Student: The target is Putative host specificity protein A: MMLIGPHYRRAGDLPLIGEADTLGFIRSSFKPSLHLQGFATSEAYVKNAMRMVQMQNRWEVYVYDDALNPVAVAHYALSDDIHHGKVAVPVTVLVMPEHRNSKEVSRLLTSGIKQAVAYLGCSLYYKVKHISPTVQQHILRKM

The starting design is a 64-residue minibinder: MLTEKEKKYIKEIIDLINKDAGKKGAAKVTRDPDGTFTLNIFAPITQKTFKEALKILNELQESN

A model of the two together, with the target as the first chain:
């Protein structure tokens, strides 16, 4: 396993790993019970997610396996939080299904996220947990 | 402390990325406390150069 990043991208820039691999992550993340509450189709979800991962100035982090496949991604951006001021927020955090229970992937991804948060100049960041299709938990973390 | 073999891999990665980026300082490779090598890229590069850099980084990681 290898950690790539943090890598800076401006709004409008494609992700470092390129369009095809980015779409692979987005397609692997589609959940009917979650995304079809608002989106009419999986294609509408994919199109919107692909647009949104390019919308912000961000720091990108990737985990690659020994076969040179991307297995995890995190994009973090700067936000002004009404309660906490400047906070690093996830634009996207995705792990390929076969790696979602991997302690090694989780450890590397967390290390990369903390580096991205440091490059954003933040002492605070959010981790987002999807508890159910209708409940998201936003957990404030300190550096 | 980096070995001579590790230094050689790191130089190869940095030279490759700097050449594609057209400037010095376009890449950094660091060894984390757990022995994982991290590659930072500070400039736009082609997908060809990125994939070549990944291959060399994987060889470096396997040598650790």
């Amino acid at each position: 396993m290898m950690l790539i990043g943090p890598h800076y991208r401006r709004a409008g820039d494609l992700p470092l790993i390129g369009e095809a691999d980015t779409l692979g992550f987005i397609r692997s993340s589609f959940k009917p019970s979650l995304h079809l509450q608002g989106f009419a189709t999986s294609e509408a979800y994919v199109k919107n997610a692909m647009r949104m991962v390019q919308m912000q100035n961000r720091w990108e982090v990737y985990v690659y396996d020994d076969a040179l496949n991307p297995v995890a991604v995190a994009h973090y951006a700067l936000s002004d939080d009404i309660h906490h001021g400047k906070v690093a927020v996830p634009v996207t955090v995705l792990v390929m299904p076969e790696h979602r229970n991997s302690k090694e992937v989780s450890r590397l991804l967390t290390s990369g996220i903390k580096q991205a948060v440091a490059y954003l100049g933040c002492s605070l960041y959010y981790k987002v947990k999807h508890i159910s299709p209708t409940v998201q938990q936003h957990i404030l973390r300190k550096m | 402390m980096l070995t001579e073999k590790e230094k050689k891999y790191i130089k190869e990665i940095i030279d490759l990325i700097n050449k594609d980026a057209g400037k010095k300082g376009a890449a950094k490779v660091t060894r984390d406390p757990d022995g994982t090598f991290t590659l930072n890229i500070f400039a736009p590069i082609t997908q060809k150069t990125f994939k070549e850099a990944l291959k060399i980084l994987n060889e470096l990681q396997e040598s650790n």

How does it sit?

Tutor: The binder's second strand runs alongside target residues Leu3 to His7. Its second helix covers a largely hydrophobic patch, including the target's Met2, Ile4, Leu16 and Tyr64, and a loop reaches target Arg107. Nothing here is measured in a lab; the structures and the effect of each substitution are computed predictions.

Student: What does the first round, p.Asp34Tyr in that binder loop, do?

Tutor: Predicted affinity increases greatly, making this the baseline. Asp34's salt bridge with target Arg107 gives way to tyrosine packing, and binder Asp32 takes over the bridge. Binder Thr36 also gains contact with target Met2, and binder Phe37 a backbone hydrogen bond with target Leu3, so the benefit may lie in how the whole region settles.

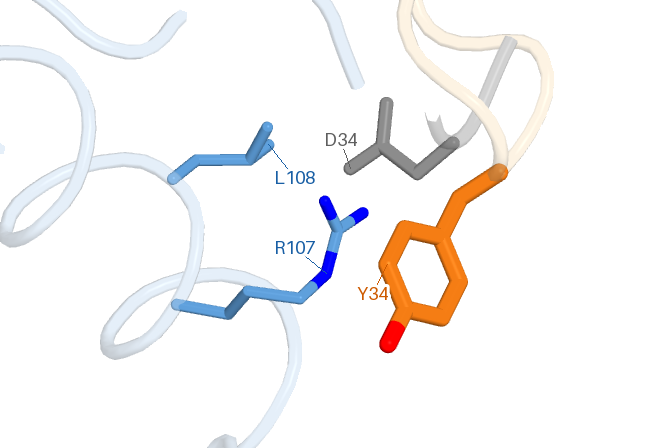
Binder p.Asp34Tyr, with the old side chain gray, the new one orange, and target Arg107 and Leu108 blue. In every panel, a dashed line is a polar contact in that particular model; a bond that most other predictions lack is treated as absent in the text.

Student: And p.Asp32Leu, in the first strand?

Tutor: Predicted affinity decreases sharply. Leucine cannot keep the salt bridge to target Arg107, a plausible cause, though the binder can no longer be placed reliably.

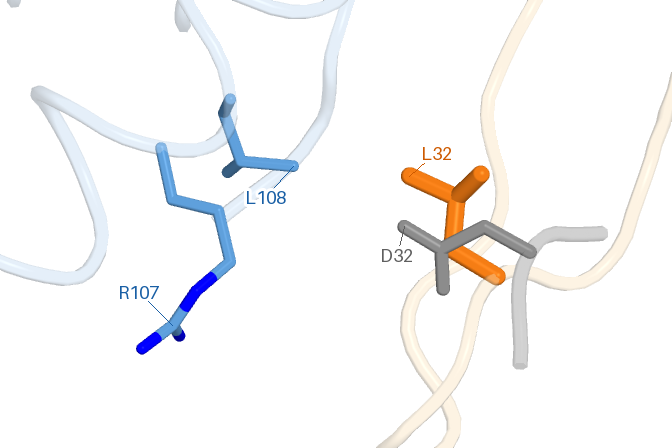
Binder p.Asp32Leu with target Arg107 and Leu108.

Student: What about p.Ile45Lys, in the loop before the second helix?

Tutor: It decreases predicted affinity. Isoleucine has no steady target contact, whereas lysine reaches the target's His7 and Leu16. However, its positive charge lies near target Arg9, and repulsion probably outweighs the added packing.

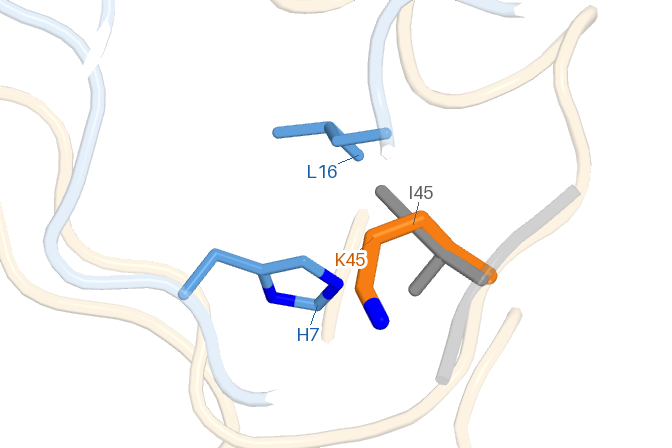
Binder p.Ile45Lys with target His7 and Leu16.

Student: How does p.Leu39Phe fare in the second strand?

Tutor: There is a large decrease in predicted affinity. Both residues pack against target Ile4 and form backbone hydrogen bonds with target Leu3 and Gly5. Nearby contacts shift, though: some appear, while binder Ile41 and Gln47 lose theirs with target Leu16. The bulkier ring may disturb the fit.

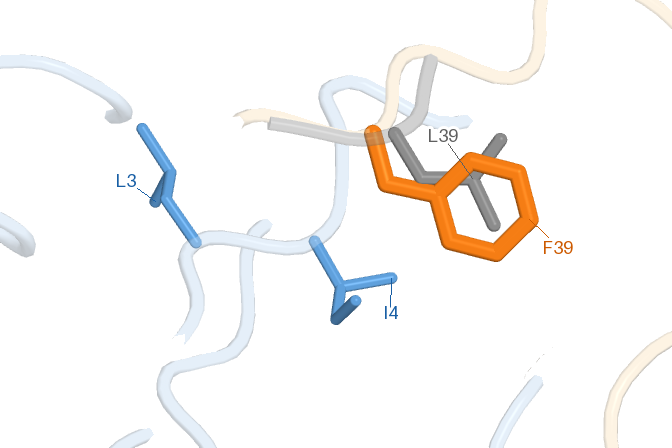
Binder p.Leu39Phe with target Leu3 and Ile4.

Student: And p.Gln47Asp, in the second helix?

Tutor: Predicted affinity decreases steeply. Glutamine hydrogen-bonds to the backbone of target Leu16, which the shorter aspartate only grazes. Binder Ile41 and Phe50 also lose packing there, suggesting that the amide helps hold this target loop close.

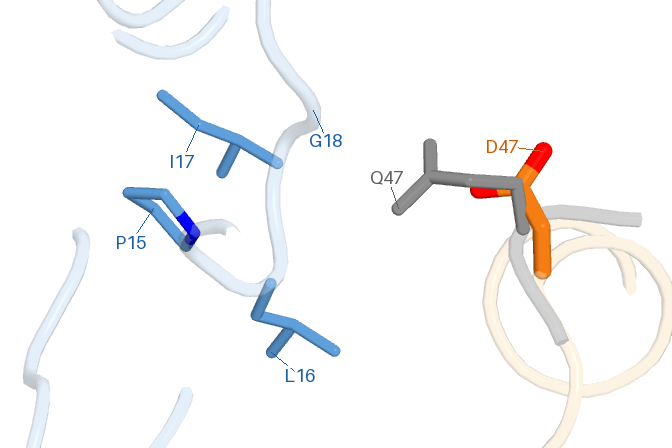
Binder p.Gln47Asp with the target loop from Pro15 to Gly18.

Student: Back in the second strand, what does p.Leu39Lys do?

Tutor: It greatly decreases predicted affinity, leaving no trustworthy pose. Leucine rests against target Ile4, a hydrophobic partner that presumably suits a charged side chain poorly.

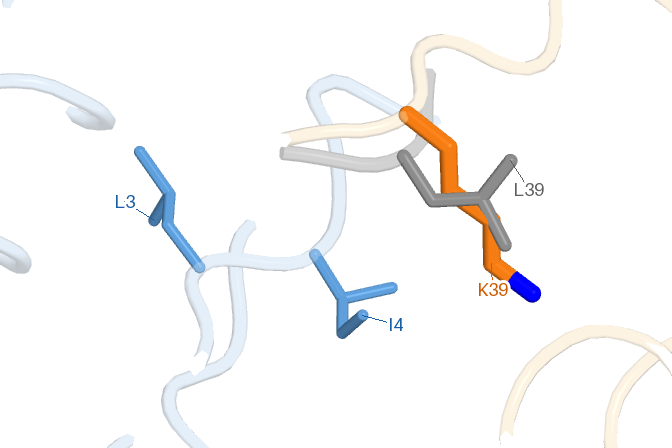
Binder p.Leu39Lys with target Leu3 and Ile4.

Student: What about p.Phe37Val, along the same strand?

Tutor: Predicted affinity decreases. Valine keeps the backbone bond to target Leu3 and adds contact with target Met2, but binder Thr36 and Ile41 lose their packing on the target's Met2 and Leu16, respectively. These mixed changes offer no clear explanation.

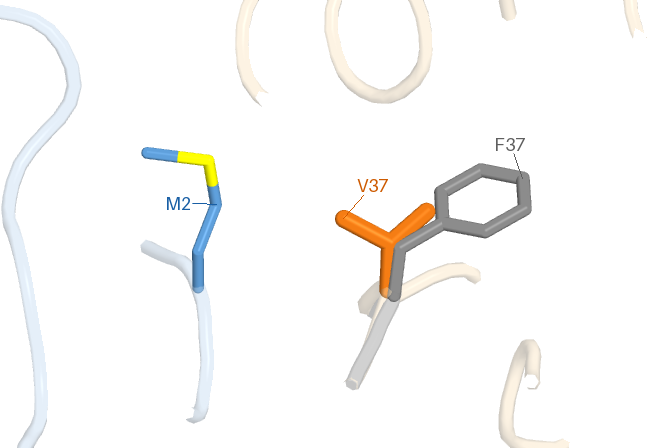
Binder p.Phe37Val with target Met2.

Student: How does p.Asn58Thr turn out in the second helix?

Tutor: The decrease in predicted affinity is large. Threonine still touches target Met2 and Asp66, but loses asparagine's hydrogen bond to the latter's backbone and its packing against target Leu68. The branched side chain probably lacks the amide's reach.

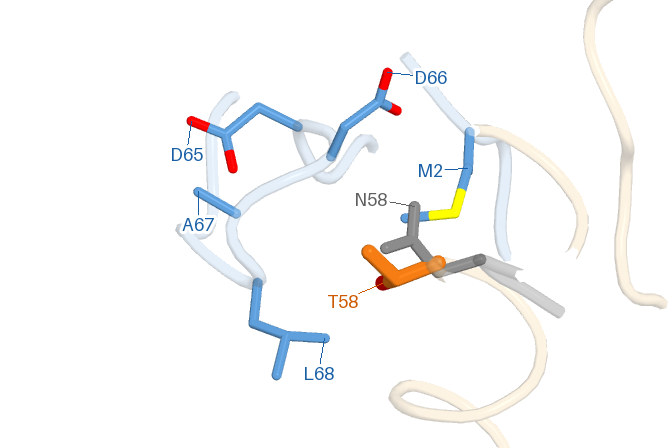
Binder p.Asn58Thr with target Met2 and Asp65 to Leu68.

Student: And p.Asn40Gln, in the second strand?

Tutor: Predicted affinity increases, and Gln40 joins Tyr34 in the baseline. Asparagine hydrogen-bonds to the backbone of target Gly5. Glutamine instead packs against the target's Gly5, Pro6 and Tyr119, hydrogen-bonding to that proline's backbone and to the tyrosine. Its extra methylene seems to bring these partners within range.

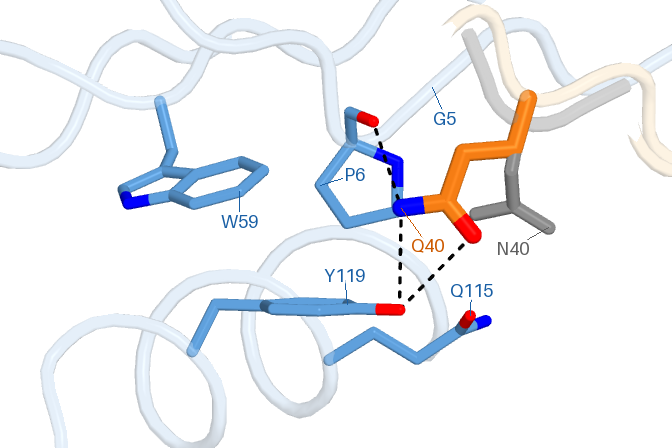
Binder p.Asn40Gln with target Gly5, Pro6, Trp59, Gln115 and Tyr119.

Student: What does p.Pro44Asp do in the following loop?

Tutor: It increases predicted affinity and is carried into the baseline too. Proline merely brushes target Arg9, while aspartate forms a salt bridge with it. That attraction apparently outweighs a new approach of like charges between binder Glu62 and target Asp66.

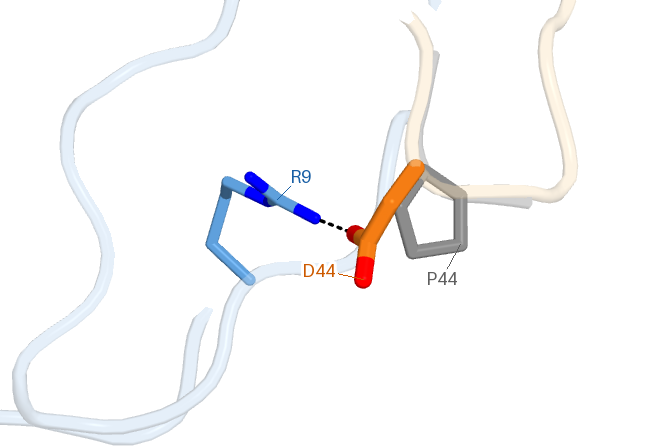
Binder p.Pro44Asp with target Arg9.

Student: What happens with p.Tyr34Ser?

Tutor: Predicted affinity is essentially unchanged, so the baseline keeps tyrosine. Serine replaces packing on target Arg107 with a hydrogen bond to it. This loop position evidently needs no aromatic ring, and the first round's gain may owe more to removing aspartate.

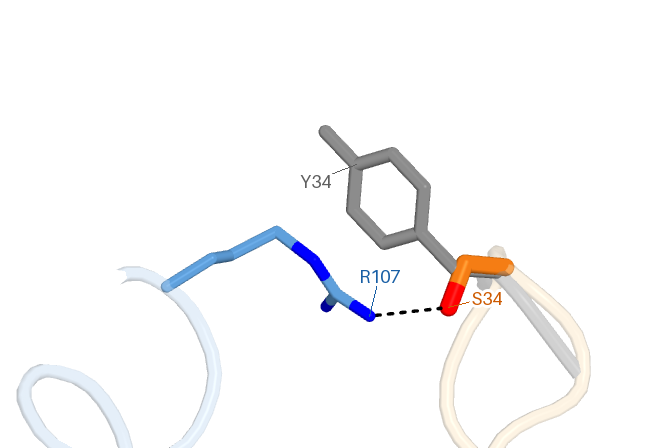
Binder p.Tyr34Ser with target Arg107.

Student: And p.Leu54Tyr, in the second helix?

Tutor: Predicted affinity decreases markedly. Leucine nestles against target Ile4 and Tyr64, where a larger ring with a polar tip may not fit. No dependable arrangement emerges to confirm that.

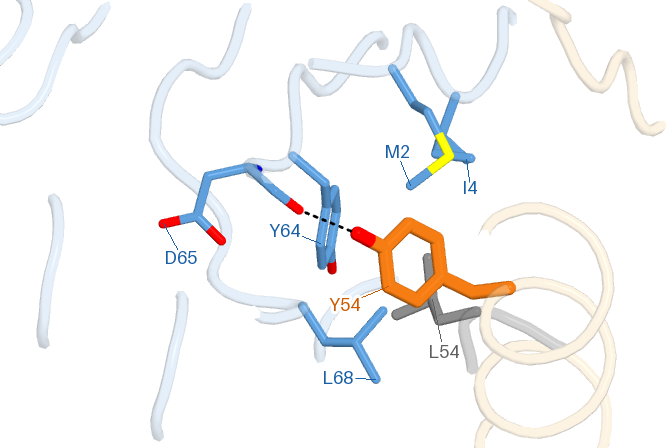
Binder p.Leu54Tyr with target Met2, Ile4, Tyr64, Asp65 and Leu68.

Student: Farther along that helix, how does p.Gln61Trp fare?

Tutor: This round brings a large decrease in predicted affinity. Glutamine lies against target Met2, whereas tryptophan contacts target Asp66 instead. Giving up the methionine to put a bulky ring beside an acidic residue looks like a poor exchange.

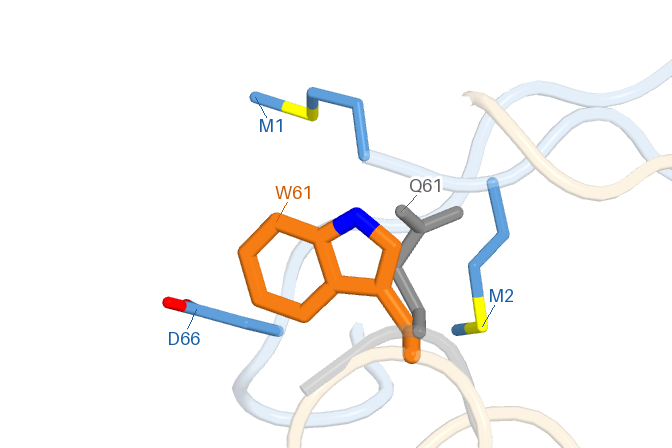
Binder p.Gln61Trp with target Met1, Met2 and Asp66.

Student: What about p.Asp32Pro, in the first strand?

Tutor: Predicted affinity decreases heavily, and the binder's placement becomes uncertain. Proline may distort the strand, but since leucine also does badly here, losing the salt bridge with target Arg107 is the simpler explanation.

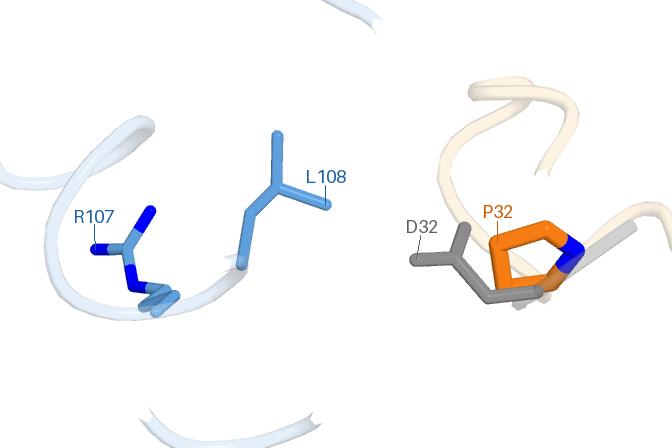
Binder p.Asp32Pro with target Arg107 and Leu108.

Student: And p.Phe50Pro, in the second helix?

Tutor: It strongly decreases predicted affinity, with no reliable complex to inspect. Phenylalanine spans the target's Ile4, Leu16, Ile17 and Tyr64. Proline is much smaller and lacks the backbone hydrogen-bond donor a helix uses, so both packing and helix shape may suffer.

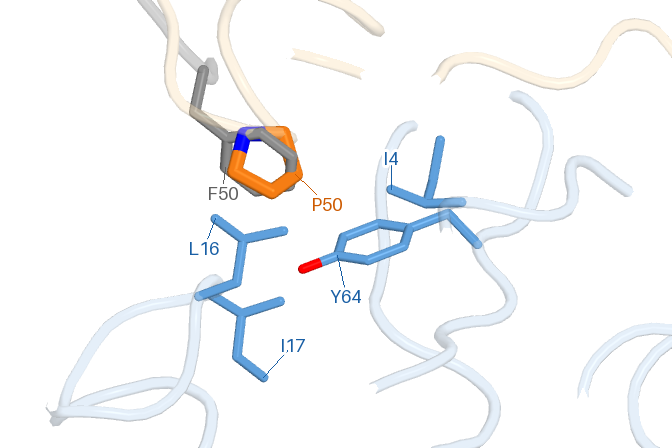
Binder p.Phe50Pro with target Ile4, Leu16, Ile17 and Tyr64.

Student: What does p.Leu57Glu do in the same helix?

Tutor: Predicted affinity decreases sharply. Both side chains touch target Met2, but glutamate brings a charge to that nonpolar contact, which is probably costly. Binder Phe37 also loses its backbone bond with target Leu3, and binder Asp44 comes near the like charge of target Asp13.

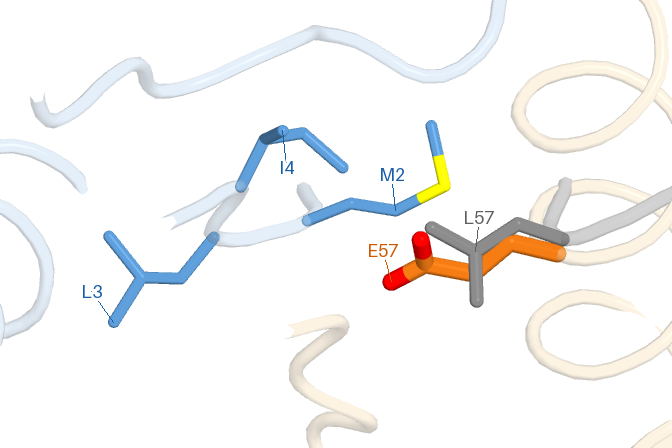
Binder p.Leu57Glu with target Met2, Leu3 and Ile4.

Student: Which design ranks highest overall?

Tutor: The one carrying p.Asp34Tyr/p.Asn40Gln/p.Pro44Asp, with a confidently modelled interface and a large increase in predicted affinity over the start. Its sequence is: MLTEKEKKYIKEIIDLINKDAGKKGAAKVTRDPYGTFTLQIFADITQKTFKEALKILNELQESN

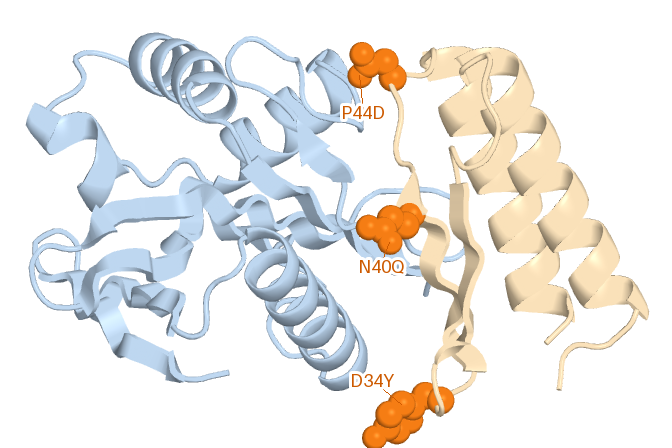
The whole final complex, with the target pale blue, the binder pale orange, and side chains that differ from the start as orange spheres.

Student: So what does this target want from a binder?

Tutor: The predictions favor a strand paired with the backbone of target Leu3 and Gly5, backed by closely fitted hydrophobic side chains. Binder Leu39, Phe50 and Leu54 gather around target Ile4, while binder Leu57 covers target Met2. Phenylalanine is preferred to valine at binder position 37.

Around that core, they favor amides with enough reach: the binder's Gln40, Gln47 and Asn58 hydrogen-bond to target loop backbones, and its Gln61 rests on target Met2. Aspartates at binder positions 32 and 44 pair with target Arg107 and Arg9, respectively, while binder position 34 does better with neutral tyrosine or serine.

They disfavor, on the binder, charges at 39 or 57, bulky rings at 39, 54 or 61, proline at 50, lysine at 45, removing the acid at 32, and giving up the amides at 47 or 58.